Fitting a minibinder to a Nocardiopsis Roadblock/LC7 protein

The surface the binder covers on this Roadblock/LC7 domain-containing protein from Nocardiopsis is mostly helical, running from charged residues through small side chains to leucines, with a loop and a strand alongside. All structures and binding outcomes here come from computation, not measurement.

Target: MAAELAELAKRARLASALVCSHDALVLAYTGMDQEHAERSAATFATLFSTAASYSRLLSTGDVERVVLRCADGPMVMLPITSCTCLLAAMPDDQALITGAGACGEFADAVAPLLPQELPRTVGGMRVHRSPVSKEAA

Starting binder: NNFPLARSRLFSEEEREKVRKYGFELEDALDRYERNKGSEELKEEAIEAIKEFVSFLLYLLSKS

Predicted starting complex, target first:
């Protein structure tokens, strides 16, 4: 996963990228350290949940993309599976425009390798794998 | 409240408390609108709660 994410970042001119679950489990990252990846996963998972609430309020269907215009460039959040997302930071709008296709292709290609549903709480205990502890970032 | 940020030790207790507060206010606004979907006022309240929560989350992103 980490090597494929790094290759996407080069191909699409991403400043940084992160693959995480909707419960903020970091699965892979590039262009940032682990603490930054974990903070970003927690904040974006919360932001994505809020966007999903907004779409539900408006009856407009599933959230397909969240785009933030930030001072240092745009950031994009794309679903990969029903419970995982790609977060990408770009240096400028040109990178967003030219890189969006590659990000979508990456999401489609890696989706079969990622969780299709979040772990359920069983007897008050969460059960899931934590692939971040095994990945070279 | 079920927000990952509210459970994360990487944020201060004050930040976690604000996420819980904004999250509760949003859930409450959505719940009130769901019980009266014809109400434009309740829809606007839910939208405002979303905007406030998003503003705080963007602030947290700018700090990292």
């Amino acid at each position: 996963m980490a090597a494929e994410l790094a290759e996407l970042a080069k191909r699409a001119r991403l400043a940084s990228a992160l693959v995480c679950s909707h419960d903020a489990l970091v699965l892979a990252y590039t262009g940032m350290d682990q603490e930054h990846a974990e903070r970003s996963a927690a904040t974006f998972a919360t932001l994505f949940s809020t966007a999903a609430s907004y779409s539900r309020l408006l009856s407009t269907g599933d959230v397909e993309r969240v785009v933030l215009r930030c001072a240092d460039g745009p950031m994009v959040m794309l679903p990969i599976t029903s419970c995982t997302c790609l977060l990408a930071a770009m240096p400028d709008d040109q990178a967003l425009i030219t890189g969006a296709g590659a990000c979508g292709e990456f999401a489609d290609a890696v989706a079969p390798l990622l969780p299709q549903e979040l772990p359920r709480t069983v007897g008050g205990m969460r059960v899931h794998r934590s692939p971040v502890s095994k990945e070279a970032a | 409240n079920n927000f990952p940020l509210a459970r994360s030790r990487l944020f201060s207790e004050e930040e976690r408390e604000k996420v819980r507060k904004y999250g509760f206010e949003l859930e409450d606004a959505l719940d009130r609108y769901e019980r009266n979907k014809g109400s434009e006022e309740l829809k606007e309240e839910a939208i405002e709660a979303i905007k406030e929560f998003v503003s705080f989350l963007l602030y947290l992103l700018s700090k990292s």

The binder has 64 residues, with a long opening loop and two helices. Each mutant is built on the baseline, the best design so far.

1. How does L5F with L26I stack up against the baseline in predicted binding? Behind it. The binder's loop residue Leu5 rests on target Thr43, while Leu26 in its first helix only grazes the target. No reliable pose emerges, so the cause is unclear.

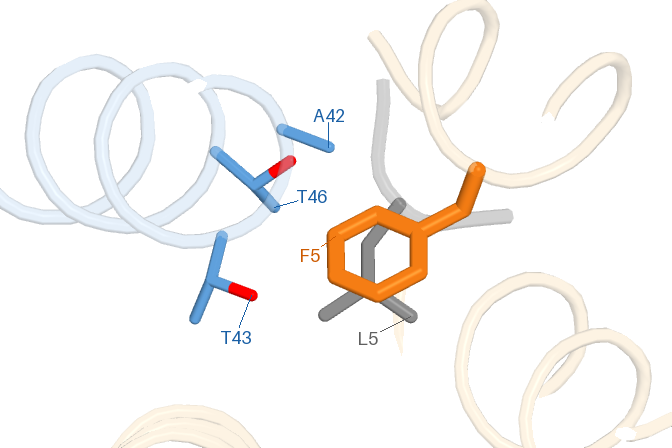
L5F near target Ala42, Thr43 and Thr46, with old side chains gray, new ones orange and target residues blue. In every panel, a dashed line is a polar contact in that particular model; only those that persist from model to model count as bonds in the text.

2. What is the net predicted effect of L10T with V54T? Essentially none. In the loop, Thr10 keeps the backbone hydrogen bond to target Arg39 but loses leucine's packing on Glu35 and Glu38. On the second helix, Thr54 settles against target Leu47. Leucine appears dispensable at position 10.

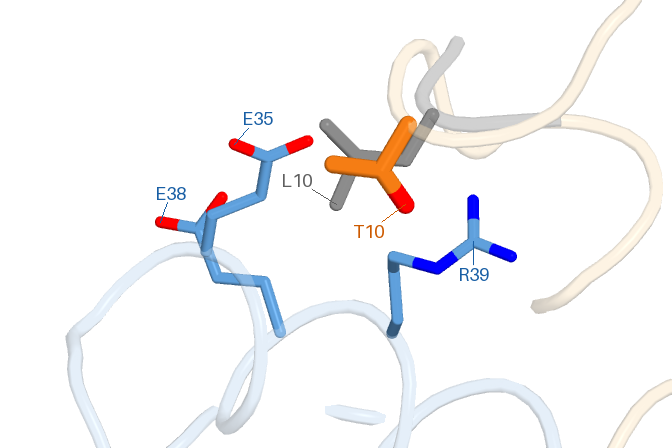
L10T near target Glu35, Glu38 and Arg39.

3. Is the K37R, F53L, S64L mutant a stronger or weaker predicted binder? Neither, about on par. Binder Arg37 makes no lasting contact, position 53 shifts from target Thr46 to Thr50, and the terminal Leu64 packs on target Arg39, which serine only brushed. None is kept.

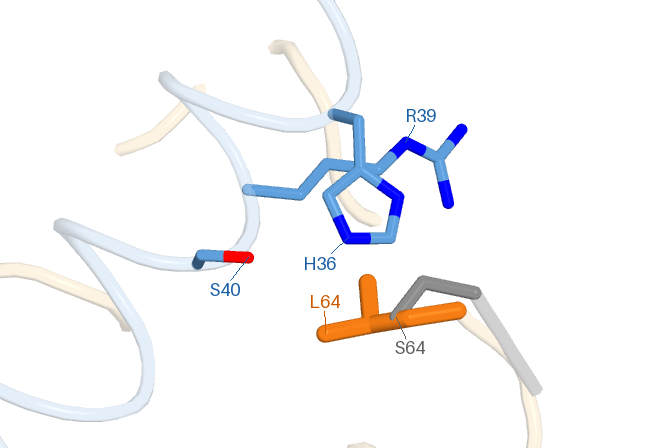
S64L near target His36, Arg39 and Ser40.

4. Good or bad for predicted binding: Y33V with L57R? Bad, and the pose is uncertain. Binder Tyr33 covers target Leu57, while the binder's own Leu57 sits on target Thr43, Thr46 and Leu47. Shortening the first or burying a charge at the second could each spoil the packing.

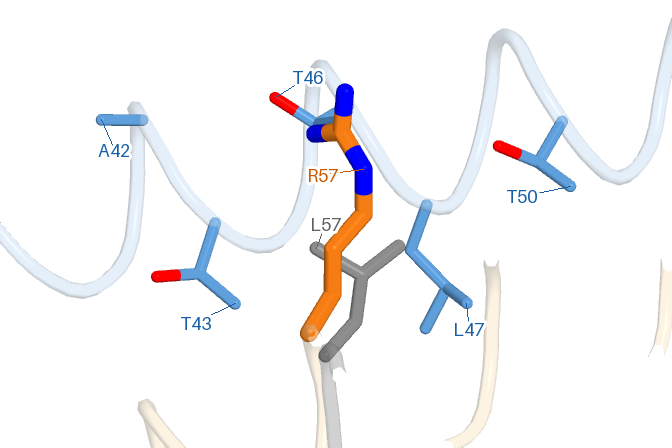
L57R, laid onto the earlier pose, near target Thr43, Thr46 and Leu47.

5. Where does L57F with S64N stand against the baseline? Far behind in predicted binding, with no dependable pose. Binder Ser64 hardly engages the target, so suspicion falls on position 57, where a rigid ring may not fit leucine's place against the target helix.

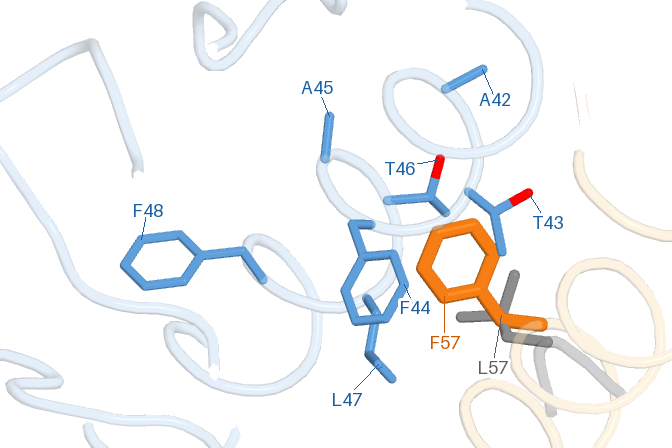
L57F, laid onto the earlier pose, near target Thr43, Thr46 and Leu47.

6. What do F3W, V19L and L61F do to predicted binding? They bring a large loss and an unresolved pose. Binder Phe3 lies on target Thr46 and Ser49, Leu61 lies on Thr43 and Phe44, and Val19 has no regular partner. Either enlarged contact residue might crowd the interface.

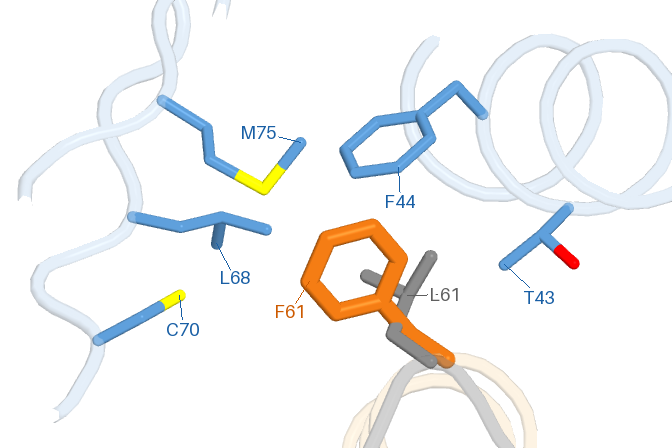
L61F near target Thr43, Phe44 and Leu68.

7. Is R7G with L30F expected to bind more strongly or more weakly? More weakly, with no trustworthy pose. Binder Arg7 only skims target Asp23, but glycine could loosen the loop. Alternatively, phenylalanine may fit poorly where binder Leu30 meets target Leu57.

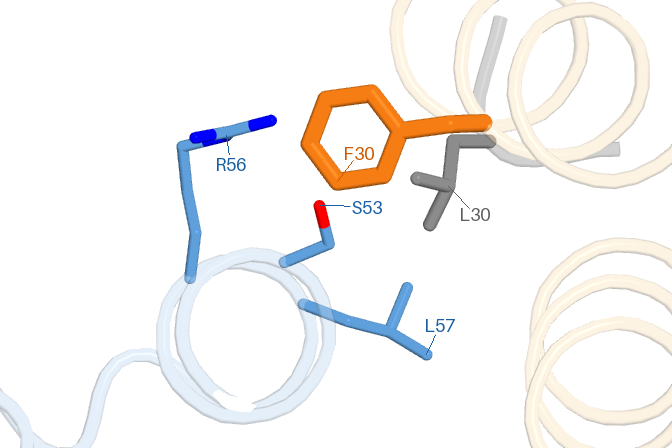
L30F near target Ser53, Arg56 and Leu57.

8. Are L5M and L26V good or bad for predicted binding? Bad, and the binder cannot be placed reliably. As in the first mutant, both leucines change together, so the loss could come from the contact with target Thr43 or from putting a beta-branched residue in the binder's first helix.

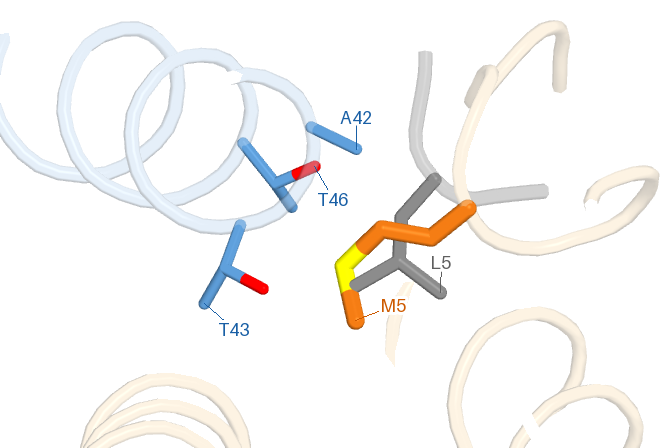
L5M near target Ala42, Thr43 and Thr46.

9. How does L58H with L60W compare with the baseline? Far behind in predicted binding, without a settled pose. On the binder's second helix, Leu58 meets target Leu68 and Leu60 brushes Arg39. Histidine may be too polar for the former, or tryptophan too bulky for the latter.

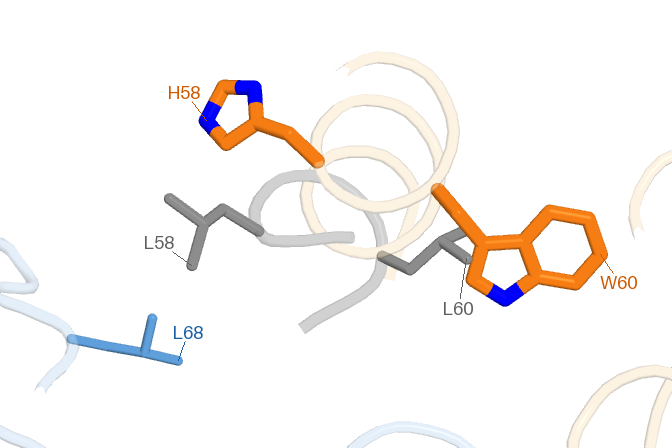
L58H and L60W, with target Leu68.

10. What is the net effect of K37R with L61I? A large predicted gain, making this the baseline. Binder Ile61 packs on target Thr43 and Phe44 just as leucine did, and Arg37 merely grazes target Ser59. Since K37R also featured in a neutral mutant, isoleucine's shape is the likelier cause, though the contacts hardly explain the gain.

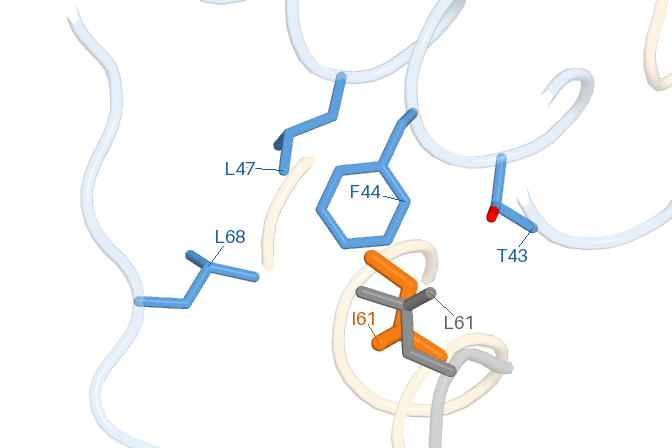
L61I near target Thr43, Phe44, Leu47 and Leu68.

11. Does F11Y with S64L make a stronger or weaker predicted binder? Neither, so the baseline stays. The hydroxyl on loop residue Tyr11 allows a hydrogen bond to the backbone of target Arg39, though packing on Ala42 goes. Binder Leu64 lies on target Arg39 and Ser40. Added contacts need not add affinity.

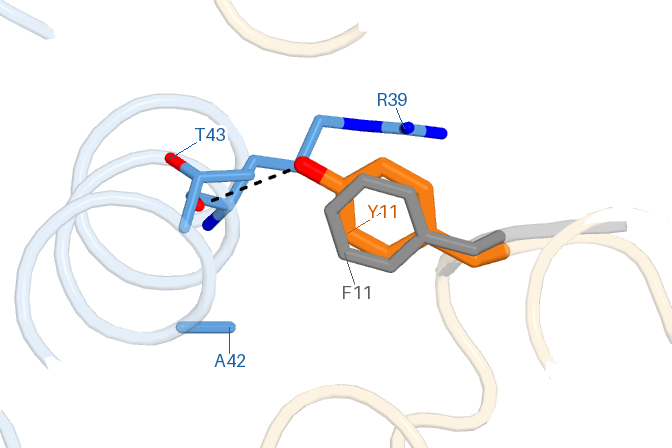
F11Y near target Arg39, Ala42 and Thr43.

12. Good or bad for predicted binding: L10K, L30M and S64L? Good, and all three carry forward. Binder Lys10 forms a salt bridge with target Glu38, plausibly suiting this acidic spot better than leucine. Met30 keeps the contact with target Leu57, Leu64 packs on Arg39 and Ser40, and binder Leu5 gains a backbone hydrogen bond to Thr46. The credit cannot be divided.

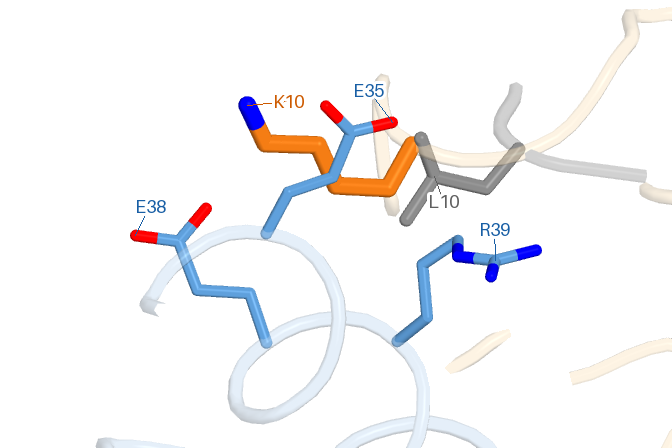
L10K near target Glu35, Glu38 and Arg39.

13. How does E27A with K43M stack up? Far behind the baseline in predicted binding, with no clear pose. Binder Lys43 packs on target Leu57, while Glu27 has no stable target contact. Methionine could in principle pack too, so the contacts leave the loss unexplained.

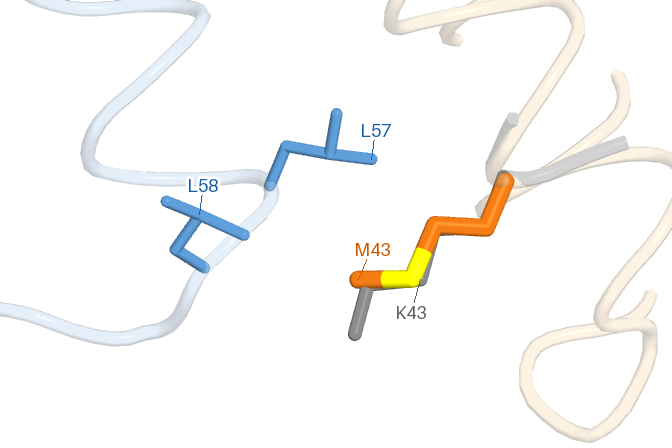
K43M near target Leu57 and Leu58.

14. What comes of P4T with R7Y? A large net loss in predicted binding. Binder Tyr7 gains hydrogen bonds to target Thr46 and the Ala42 backbone, but Thr4 abandons proline's seat on Asp23, Ala24 and Ala45. The rigid proline may be what holds the binder's loop in place.

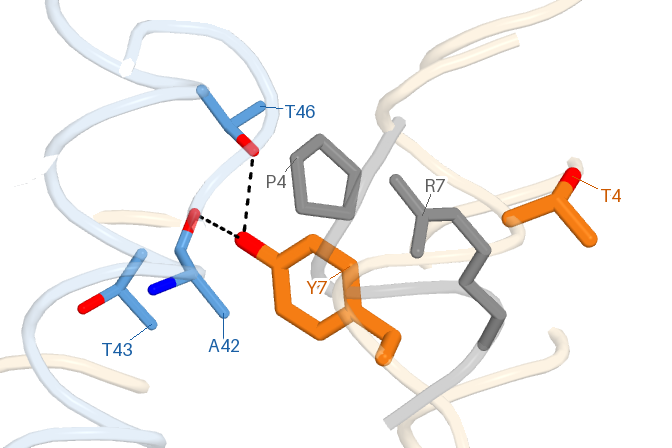
P4T and R7Y near target Ala42, Thr43 and Thr46, with the old binder laid onto the new pose.

15. Is the R35Y, I61Q mutant stronger or weaker in predicted binding? Much weaker. Binder position 35 has no steady target contact either way. Gln61 keeps target Phe44 but loses Thr43, and its polar amide probably suits this greasy patch poorly.

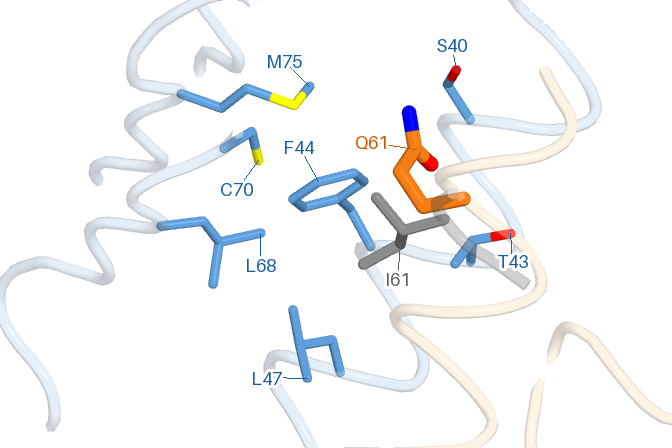
I61Q near target Thr43, Phe44 and Leu68.

16. Are P4H, R7N and E34Y good or bad for predicted binding? Very bad. Binder His4 retains only target Asp23, Asn7 makes no lasting contact, and neighbouring Phe3 loses target Thr46 and Ser49. A hydrogen bond from Tyr34, on the first helix, to target Arg56 does not compensate. Losing proline is again a suspect.

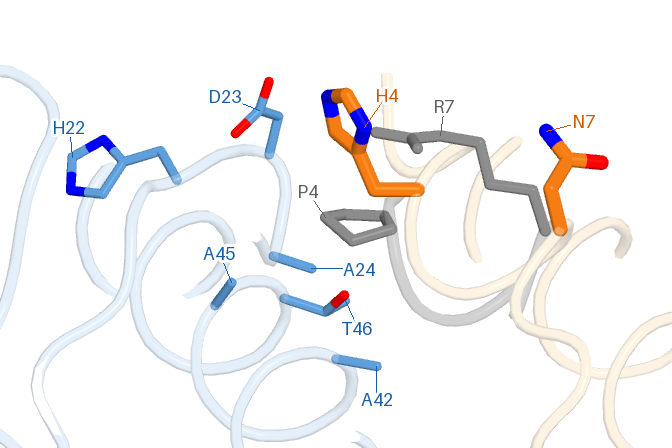
P4H and R7N near target Asp23, Ala24, Ala45 and Thr46.

17. Where do R7K, R35W and L64W leave predicted binding? Far behind the baseline. Binder Lys7 and Trp35 find no steady partners, while Trp64 keeps target Arg39 and trades Ser40 for His36. The ring may be too bulky, but such modest contact changes do not account for the drop.

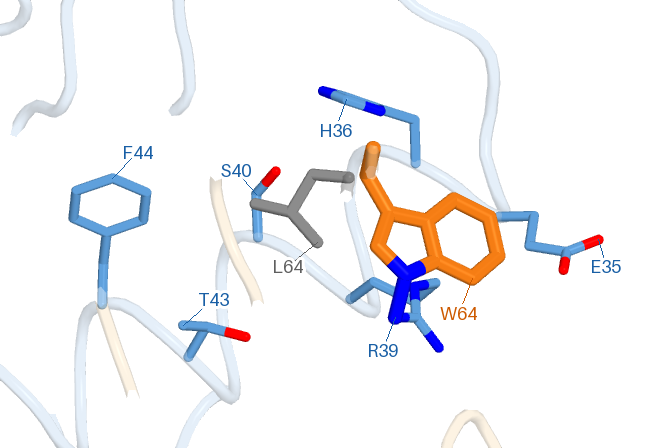
L64W near target His36, Arg39 and Ser40.

18. What is the net effect of F11Y with F53L? A predicted gain, and both join the baseline. Binder Tyr11 hydrogen-bonds to the backbone of target Arg39 and adds packing on Thr43. Leu53 keeps target Thr50 but releases Thr46, and binder Asn2 gains a backbone hydrogen bond to Ser49. Each mutation appeared earlier in a neutral mutant, so the benefit may depend on their pairing or the changed background.

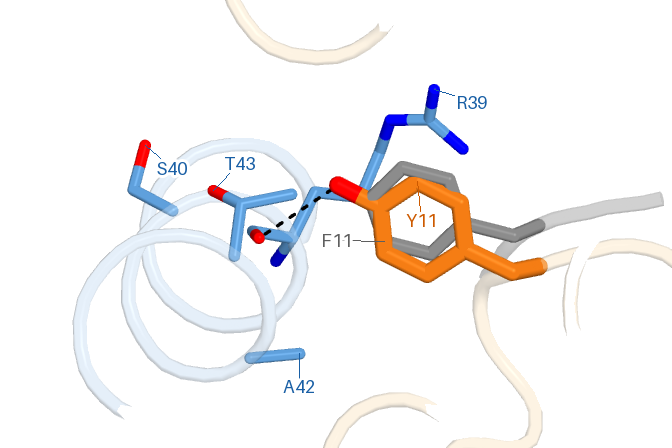
F11Y near target Arg39, Ala42 and Thr43.

19. Is the M30A, L58Y, L64M mutant a stronger or weaker predicted binder? Much weaker. Binder Tyr58 stays on target Leu68 and hydrogen-bonds to the Arg69 backbone, while Met64 spreads onto His36 and Thr43. However, binder Ala30 and Lys43 both lose target Leu57, and uncovering that leucine may outweigh the additions.

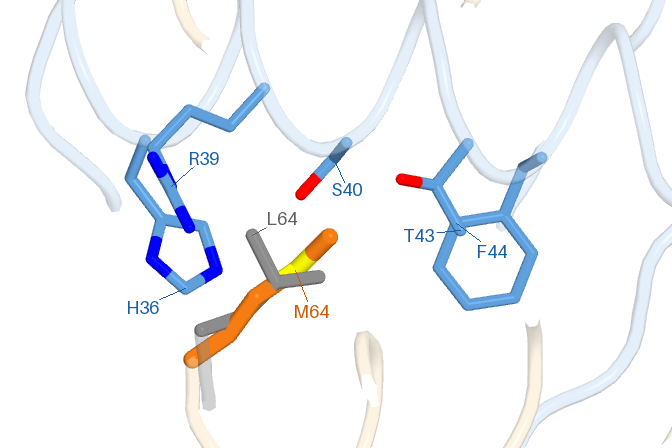
L64M near target His36, Arg39, Ser40 and Thr43.

The best design is mutant 18, which carries L10K, F11Y, L30M, K37R, F53L, L61I and S64L. It is predicted to bind far better than the starting binder, with a confidently modelled interface.

Final binder: NNFPLARSRKYSEEEREKVRKYGFELEDAMDRYERNRGSEELKEEAIEAIKELVSFLLYLISKL

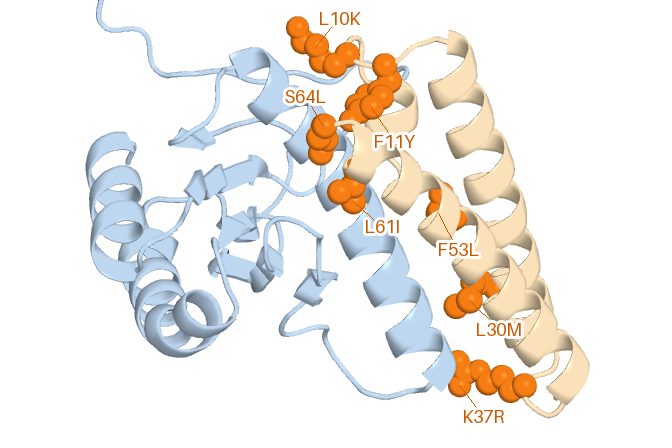
The final complex, with the target pale blue, the binder pale orange and side chains that differ from the start as orange spheres.

What does this target want from a binder? The predictions favor medium-sized aliphatic side chains along the second helix: Ile50 on target Tyr54, Leu53 on Thr50, Leu57 on Thr46 and Leu47, Leu58 on Leu68, and Ile61 on Phe44 and Leu68. They also favor keeping target Leu57 enclosed by binder Met30, Tyr33, Lys43, Ala46 and Ile47.

In the binder's opening loop, they favor Pro4 against target Asp23, Ala24 and Ala45, flanked by hydrophobic Phe3 and Leu5. At the target's charged end, the preferred design places Lys10 by Glu35 and Glu38, Tyr11 on the Arg39 backbone, and Leu64 over Arg39 and Ser40.

The predictions discourage aromatic, charged or polar replacements at binder positions 57, 58 and 61, losing Pro4, and trimming the cover over target Leu57. Because mutations always arrive in groups, these preferences remain inferences.